# Nanobody variants against a DUF86 domain-containing protein

The target was a DUF86 domain-containing protein from Bacillota, possibly a single domain of it.

Target sequence: MIEMIKKELDILEKYTEILSVAYTYDEEAFIHEPLIYGGAERFIILGLKSIVDVCRMVIDYCNFKRTDDYREMIRTLEYKKVYPSWLSESLVKNIKYIFTLKYDYLKYMNKKELYTLLEEIIRDFRHFKKYVLEYIV

Starting nanobody (VHH) sequence: QVQLVESGGGLVQAGGSLRLSCAASGFTVSDYSIAWYRQAPGKEREWVAAISRGGSLTKYADSVKGRFTISRDNAKNTVYLQMNSLKPEDTAVYYCYVNIGGKYWGQGTQVTVSA

Folding the sequences together gives this model.
Amino acid sequence: MIEMIKKELDILEKYTEILSVAYTYDEEAFIHEPLIYGGAERFIILGLKSIVDVCRMVIDYCNFKRTDDYREMIRTLEYKKVYPSWLSESLVKNIKYIFTLKYDYLKYMNKKELYTLLEEIIRDFRHFKKYVLEYIV
Amino acid sequence: QVQLVESGGGLVQAGGSLRLSCAASGFTVSDYSIAWYRQAPGKEREWVAAISRGGSLTKYADSVKGRFTISRDNAKNTVYLQMNSLKPEDTAVYYCYVNIGGKYWGQGTQVTVSA
């Protein structure tokens, strides 16, 4: 179980590395490069899904109260002191992007908003890995 | 204090090679993705190459793929850009860049490629 959690955290780190390279573009270059902002959008979604999967695995491993609600999964780890409230609040706010990047999202996506989100997402993914590893090891 | 200092620029004939260095201080280069940009006279600054904090992912602009290689030496806290098969259109001021809660640029180093 711990090895499966570590493997998923390594996958999250790979997504985070991709996002961090995308963030080396300045905002003007980013918003005019569909392969870059499209890639960033996709790896944000994949990273958030990895976080949910890790939350589920930690809940199962530690015998915490099970839930199917992603926000509750994230909050459960906060309540169990796996990570501080600031990280939980940011992840809960941003979990919506798993759902809002669906049908017709690309028509309404503000590319400047996506760019602004990158710094926060990279910070959160790195801290999530750090805190979960410290808790399970 | 975050600081980036580029070096290694100069005048070179077309087909030649140069290696640029970006010495970092005030942060550890292996903790962040680092990019090289360039700016030719009368043009906007353009992204050239980047290396991920783990070093396992490198990316290049199409115009430099196969000719340029980004790397780093963590012991020296330095990022490099090896530029081979240089062309006159590679003439520019080259900058290194990091975003670590703020955008930081080096002073730049001039690369001039003569025909």

The site was mostly helical, comprising target residues between Glu13 and Glu27, with Tyr25 and Asp26 in a loop, along with Ile36, Tyr115, Glu119 and Arg126. Numbering runs sequentially along each chain and follows no antibody scheme. All structures and outcomes here were computed, and none was measured.

## 1. Arginine in place of Ser33

The change put a long, positive side chain into the binder's CDR1. The starting design had no reliable placement on the target, so no contacts could be assigned to Ser33. In the arginine variant, the binder's predicted hold on the target was weaker. Its placement was also uncertain, leaving no contacts to explain the result, and the starting design remained the current lead.

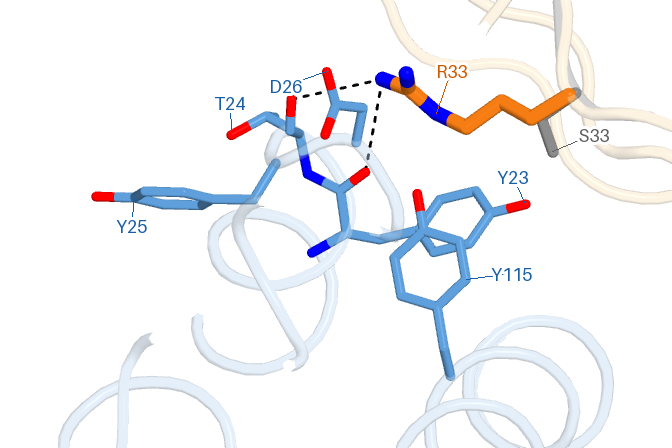
Arginine (orange) in place of Ser33 (gray), with the old binder laid onto the new pose and target Tyr23, Thr24, Tyr25, Asp26 and Tyr115 in blue. Only one of the repeated predictions is pictured each time, with dashes for its possible hydrogen bonds; some don't hold up in repeat predictions, and the text doesn't count them.

## 2. Alanine in place of Ser33

This mutant removed the hydroxyl from the same serine, whose partners were unknown. With alanine, the binder was predicted to bind more avidly, and it became the current lead. It now had a defined pose, with Ala33 resting against target Ser20 and Val21. A methyl group probably suited this spot because it could be buried without needing a hydrogen-bond partner.

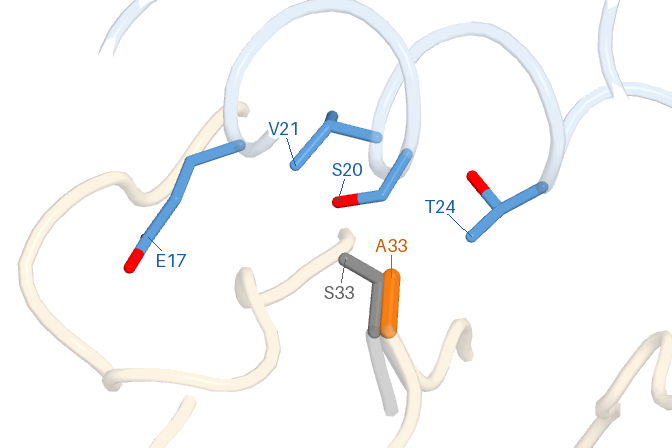
Alanine in place of Ser33, with target Glu17, Ser20, Val21 and Thr24.

## 3. Asparagine in place of Ala33

An amide side chain replaced the methyl that lay against target Ser20 and Val21. The change greatly weakened predicted affinity, and alanine stayed. The mutant could not be placed reliably. Asparagine is both larger and more polar than alanine, and either property may have been costly so close to the helix.

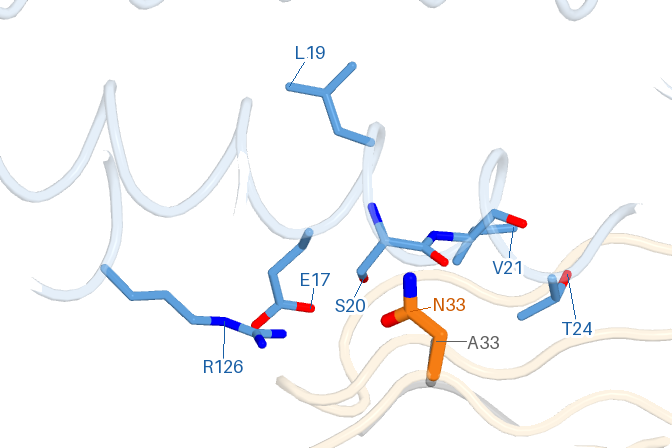
Asparagine in place of Ala33, laid onto the earlier design's pose, with target Ser20, Val21, Thr24 and neighbours.

## 4. Tyrosine in place of Gly101

Gly101, in CDR3, made a backbone hydrogen bond to target Glu119. The model indicated essentially unaltered binding with tyrosine, and the change was not kept. The ring lay against Glu119 instead, so the new packing may have roughly repaid the lost hydrogen bond.

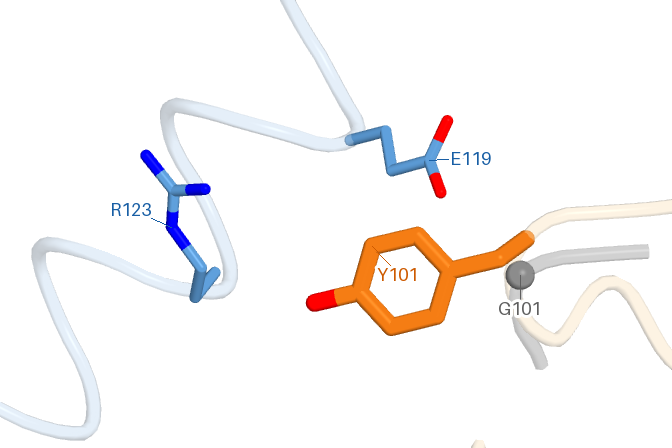
Tyrosine in place of Gly101, with target Glu119 and Arg123.

## 5. Phenylalanine in place of Lys103

Lys103, also in CDR3, only grazed target Glu27 and Tyr115. In the phenylalanine variant, the modelled hold on the target was weaker, so lysine stayed. No dependable pose emerged. Such light contacts hardly explained the loss, although the lysine's charge may have helped near an acidic surface.

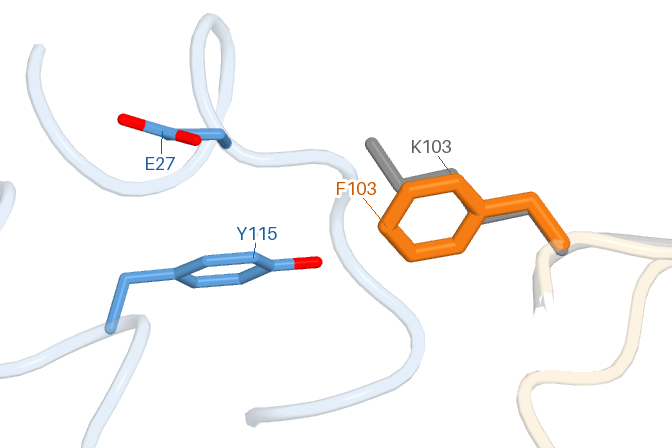
Phenylalanine in place of Lys103, laid onto the earlier design's pose, with target Glu27 and Tyr115.

## 6. Valine in place of Ala50

Ala50, in CDR2, sat against target Thr24. With valine, the binder was expected to bind far less avidly, and the change was dropped. The binding pose became uncertain. Valine branches right next to the backbone, and its two extra methyl groups probably did not fit where alanine already met the target.

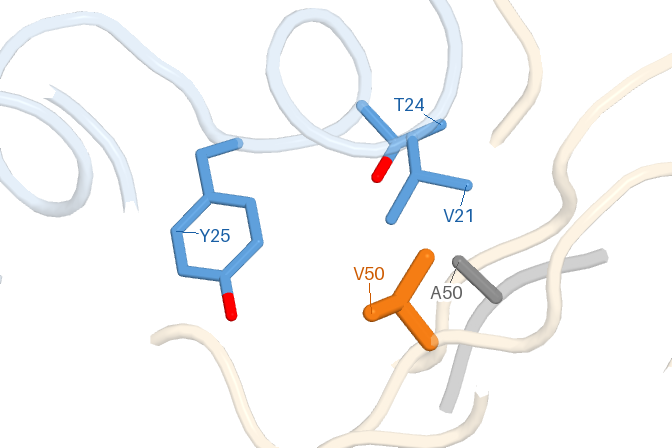
Valine in place of Ala50, with target Val21, Thr24 and Tyr25.

## 7. Arginine in place of Ser56

Ser56, in CDR2, was hydrogen-bonded to target Glu17. Arginine left predicted affinity about as it was, and the current lead stood. Despite their opposite charges, Arg56 simply lay against Glu17 without a salt bridge. The backbone hydrogen bond from binder Gly101 to target Glu119 also disappeared. Any benefit from the added charge may have been offset by the lost bonds.

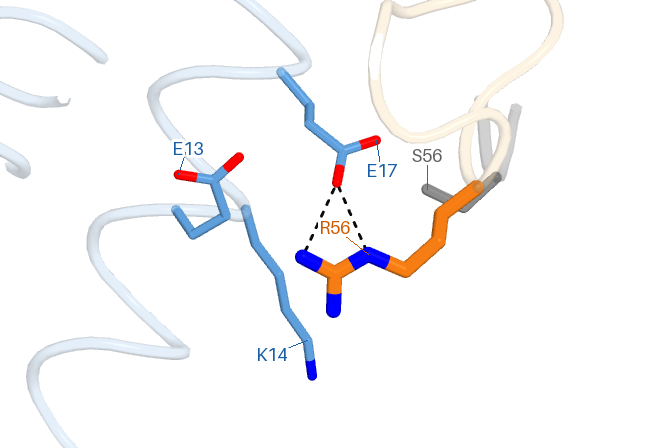
Arginine in place of Ser56, with target Glu13, Lys14 and Glu17.

## 8. Leucine in place of Asn99

Asn99, in CDR3, both leaned on target Tyr23 and formed a hydrogen bond with it. The model indicated impaired binding with leucine, so asparagine was retained. The mutant had no well-defined position on the target. Since the two side chains are similar in size, loss of the polar amide was a plausible cause.

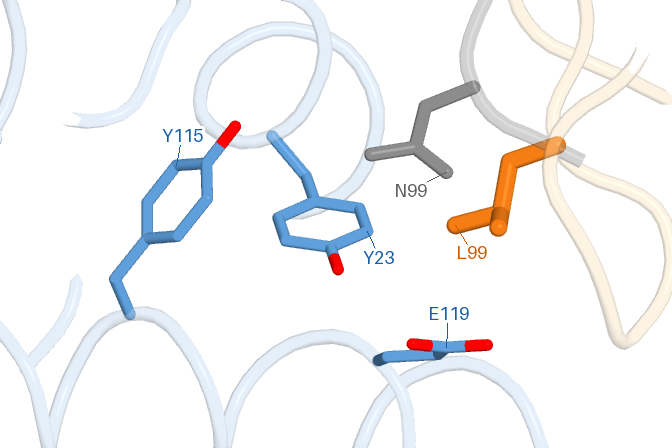
Leucine in place of Asn99, with target Tyr23, Tyr115 and Glu119.

## 9. Arginine in place of Leu57

Leu57, in CDR2, covered target Ile18 and Val21. In the arginine variant, the predicted hold on the target was far weaker, and the change was discarded. No trustworthy pose remained. A charged group was probably a poor match for this hydrophobic patch, which offered nothing to replace the water that arginine would shed.

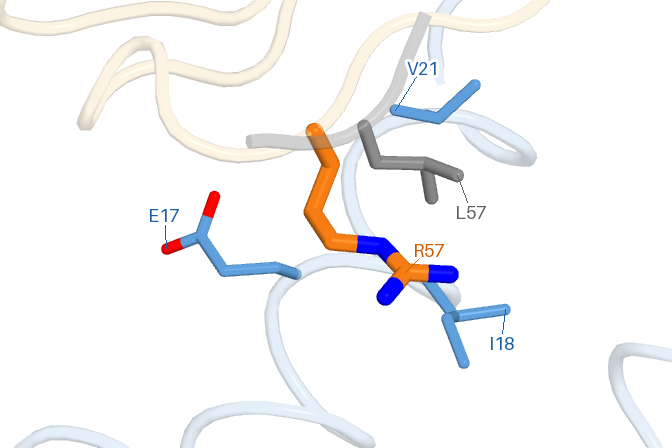
Arginine in place of Leu57, with target Glu17, Ile18 and Val21.

## 10. Valine in place of Ala33

This change enlarged the CDR1 residue facing target Ser20 and Val21 while keeping it nonpolar. With valine, the binder was predicted to bind much less avidly, and alanine stayed. The model could not settle on a placement. Taken with serine, arginine and asparagine, the result suggested that this position needed a side chain that was both very small and nonpolar.

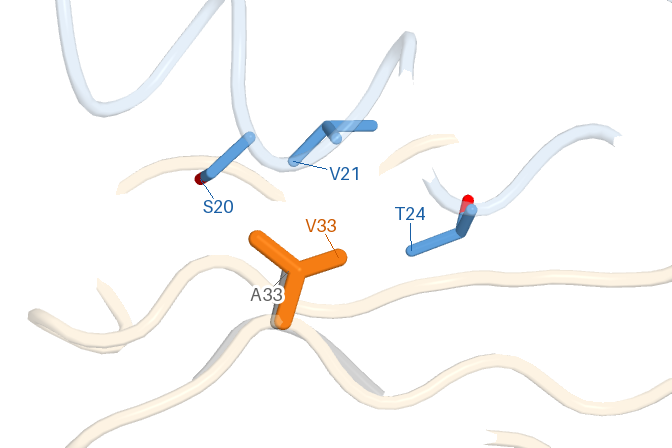
Valine in place of Ala33, laid onto the earlier design's pose, with target Ser20, Val21 and Thr24.

## 11. Serine in place of Leu57

A small polar residue replaced the leucine over target Ile18 and Val21. The change left computed affinity roughly the same and was not carried forward.

Ser57 touched target Glu17 and Ile18. The backbones of binder Gly55 and Ser56 gained hydrogen bonds to Glu17, and binder Lys59 reached target Ile36, while binder Gly101 lost its bond to target Glu119. The new contacts may have compensated for uncovering Val21, which would explain why serine was tolerated where arginine was not.

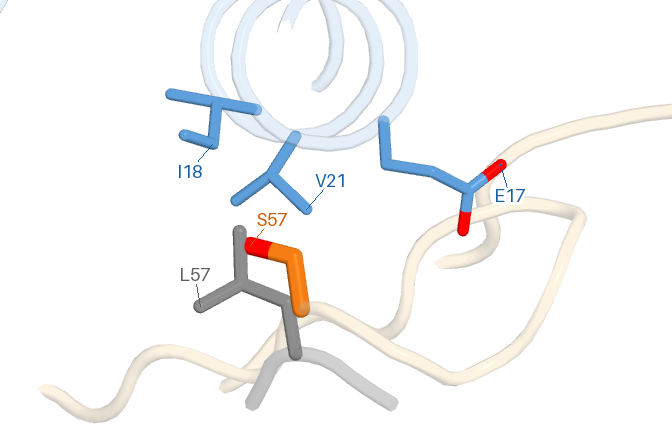
Serine in place of Leu57, with target Glu17, Ile18 and Val21.

## 12. Glycine in place of Ser56

This mutant removed the CDR2 side chain that hydrogen-bonded to target Glu17. Modelled binding was about unaltered, and serine stayed. Gly56 only brushed Glu17, and the bond from binder Gly101 to target Glu119 was again absent. As with arginine at this position, neither hydrogen bond appeared essential.

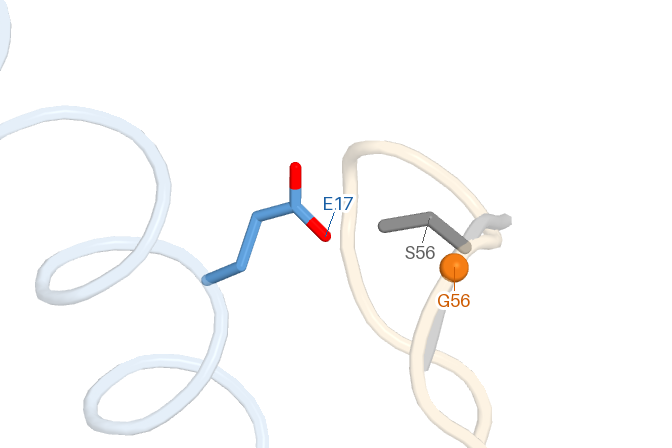
Glycine in place of Ser56, with target Glu17.

## 13. Tyrosine in place of Leu57

An aromatic ring replaced the leucine lying on target Ile18 and Val21. In the tyrosine variant, the predicted hold on the target was far stronger. This mutant, carrying Ala33 and Tyr57, became the current lead.

Tyr57 kept the same partners, and binder Ala50 now also met target Val21. The broad, uncharged ring probably covered the patch more fully than leucine or serine and seated CDR2 more snugly, without the cost of burying arginine's charge.

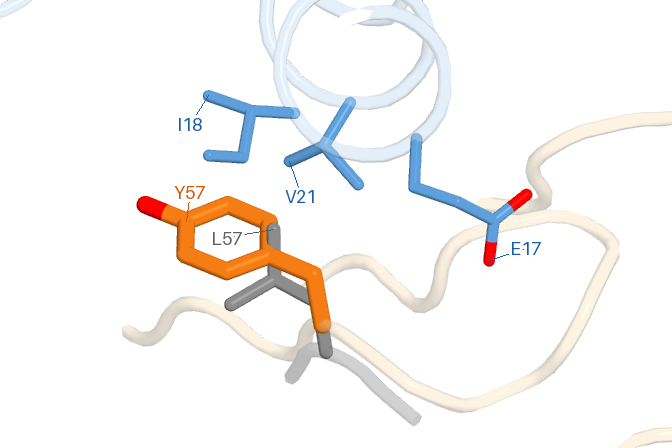
Tyrosine in place of Leu57, with target Glu17, Ile18 and Val21.

## 14. Serine in place of Gly101

In the current lead, Gly101 of CDR3 made only glancing contact with target Glu119. With serine, the binder was expected to bind much as before, so glycine was kept. Ser101 hydrogen-bonded to Glu119 through both backbone and side chain. These bonds may merely have replaced bonds to water, and the earlier tyrosine mutant likewise suggested that little depended on this position.

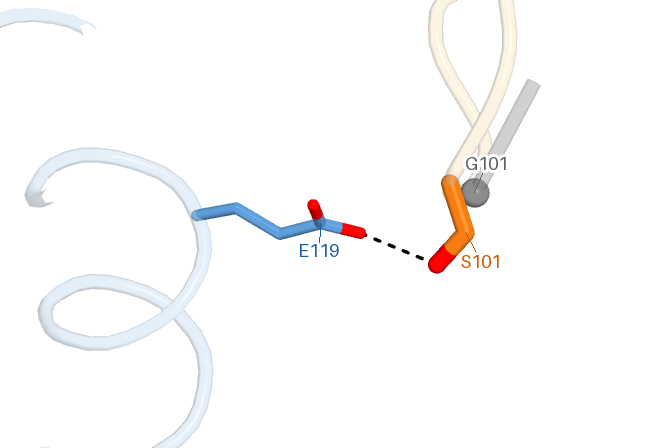
Serine in place of Gly101, with target Glu119.

## 15. Tyrosine in place of Arg53

Arg53, in CDR2, formed a salt bridge with target Glu13 and also lay against target Arg126, another positive residue. Tyrosine greatly improved predicted affinity and joined Ala33 and Tyr57 in the current lead.

The salt bridge was gone, but Tyr53 nestled among target Thr16, Glu17, Ser20 and Arg126. Relief of charge repulsion and broader packing probably outweighed that loss, although this mutant could not separate the two effects.

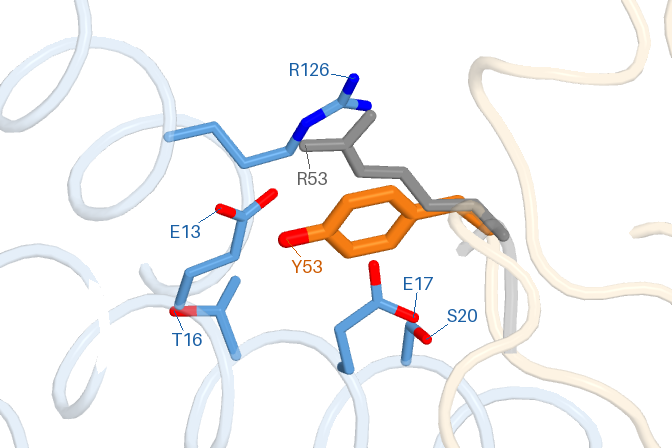
Tyrosine in place of Arg53, with target Glu13, Thr16, Glu17, Ser20 and Arg126.

## 16. Phenylalanine in place of Tyr97

Tyr97, in CDR3, rested on target Thr24, and the change removed only its hydroxyl. The model indicated practically unaltered binding, and tyrosine stayed. Phe97 still met Thr24, suggesting that the ring supplied the contact and the hydroxyl added little.

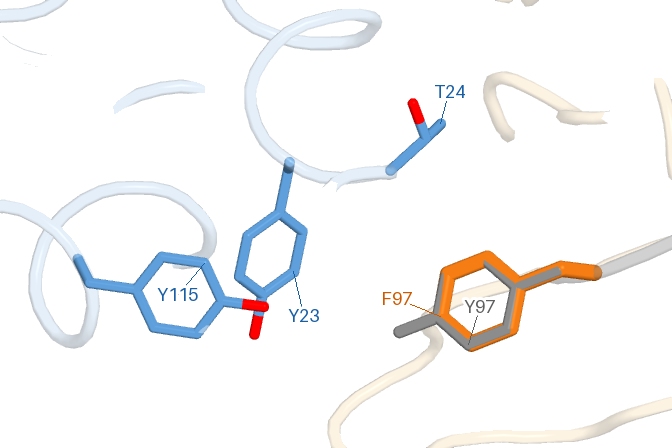
Phenylalanine in place of Tyr97, with target Tyr23, Thr24 and Tyr115.

## The resulting design

The best design carried alanine in place of Ser33, tyrosine in place of Arg53 and tyrosine in place of Leu57. It was predicted to bind far better than the starting nanobody, and its interface was modelled with confidence.

Final sequence: QVQLVESGGGLVQAGGSLRLSCAASGFTVSDYAIAWYRQAPGKEREWVAAISYGGSYTKYADSVKGRFTISRDNAKNTVYLQMNSLKPEDTAVYYCYVNIGGKYWGQGTQVTVSA

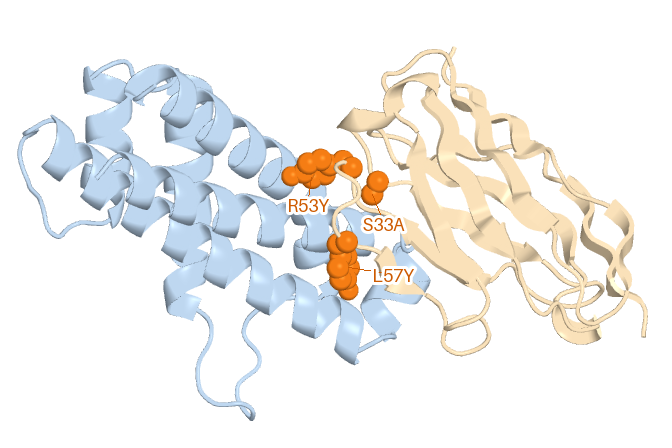
The whole final complex, with the target pale blue, the binder pale orange and the side chains that differ from the start as orange spheres.

## What this target wants from a binder

The predictions favored close, uncharged packing along the target helix from Thr16 to Thr24. Small residues suited the middle of that contact, with binder Ala33 against target Ser20 and binder Ala50 against target Val21 and Thr24. Aromatic rings in CDR2 gave the largest predicted gains: Tyr57 over target Ile18 and Val21, and Tyr53 between the helix and target Arg126.

Around this core, the predictions preferred binder Asn99 to leucine beside target Tyr23, and binder Lys103 to phenylalanine. In the final model, binder Asp31 paired with target Arg126, binder Ser52 and Gly54 hydrogen-bonded to target Glu17, and framework Tyr37 and Trp47 engaged target Thr24 to Asp26, although none of these binder residues was varied. Binder positions 56, 97 and 101 tolerated the changes tried, and extra hydrogen bonds to target Glu119 brought no clear gain.

The predictions argued against anything larger or more polar than alanine at binder position 33, branched bulk at 50, a positive charge at 53 beside target Arg126, and a positive charge at 57 over the hydrophobic patch.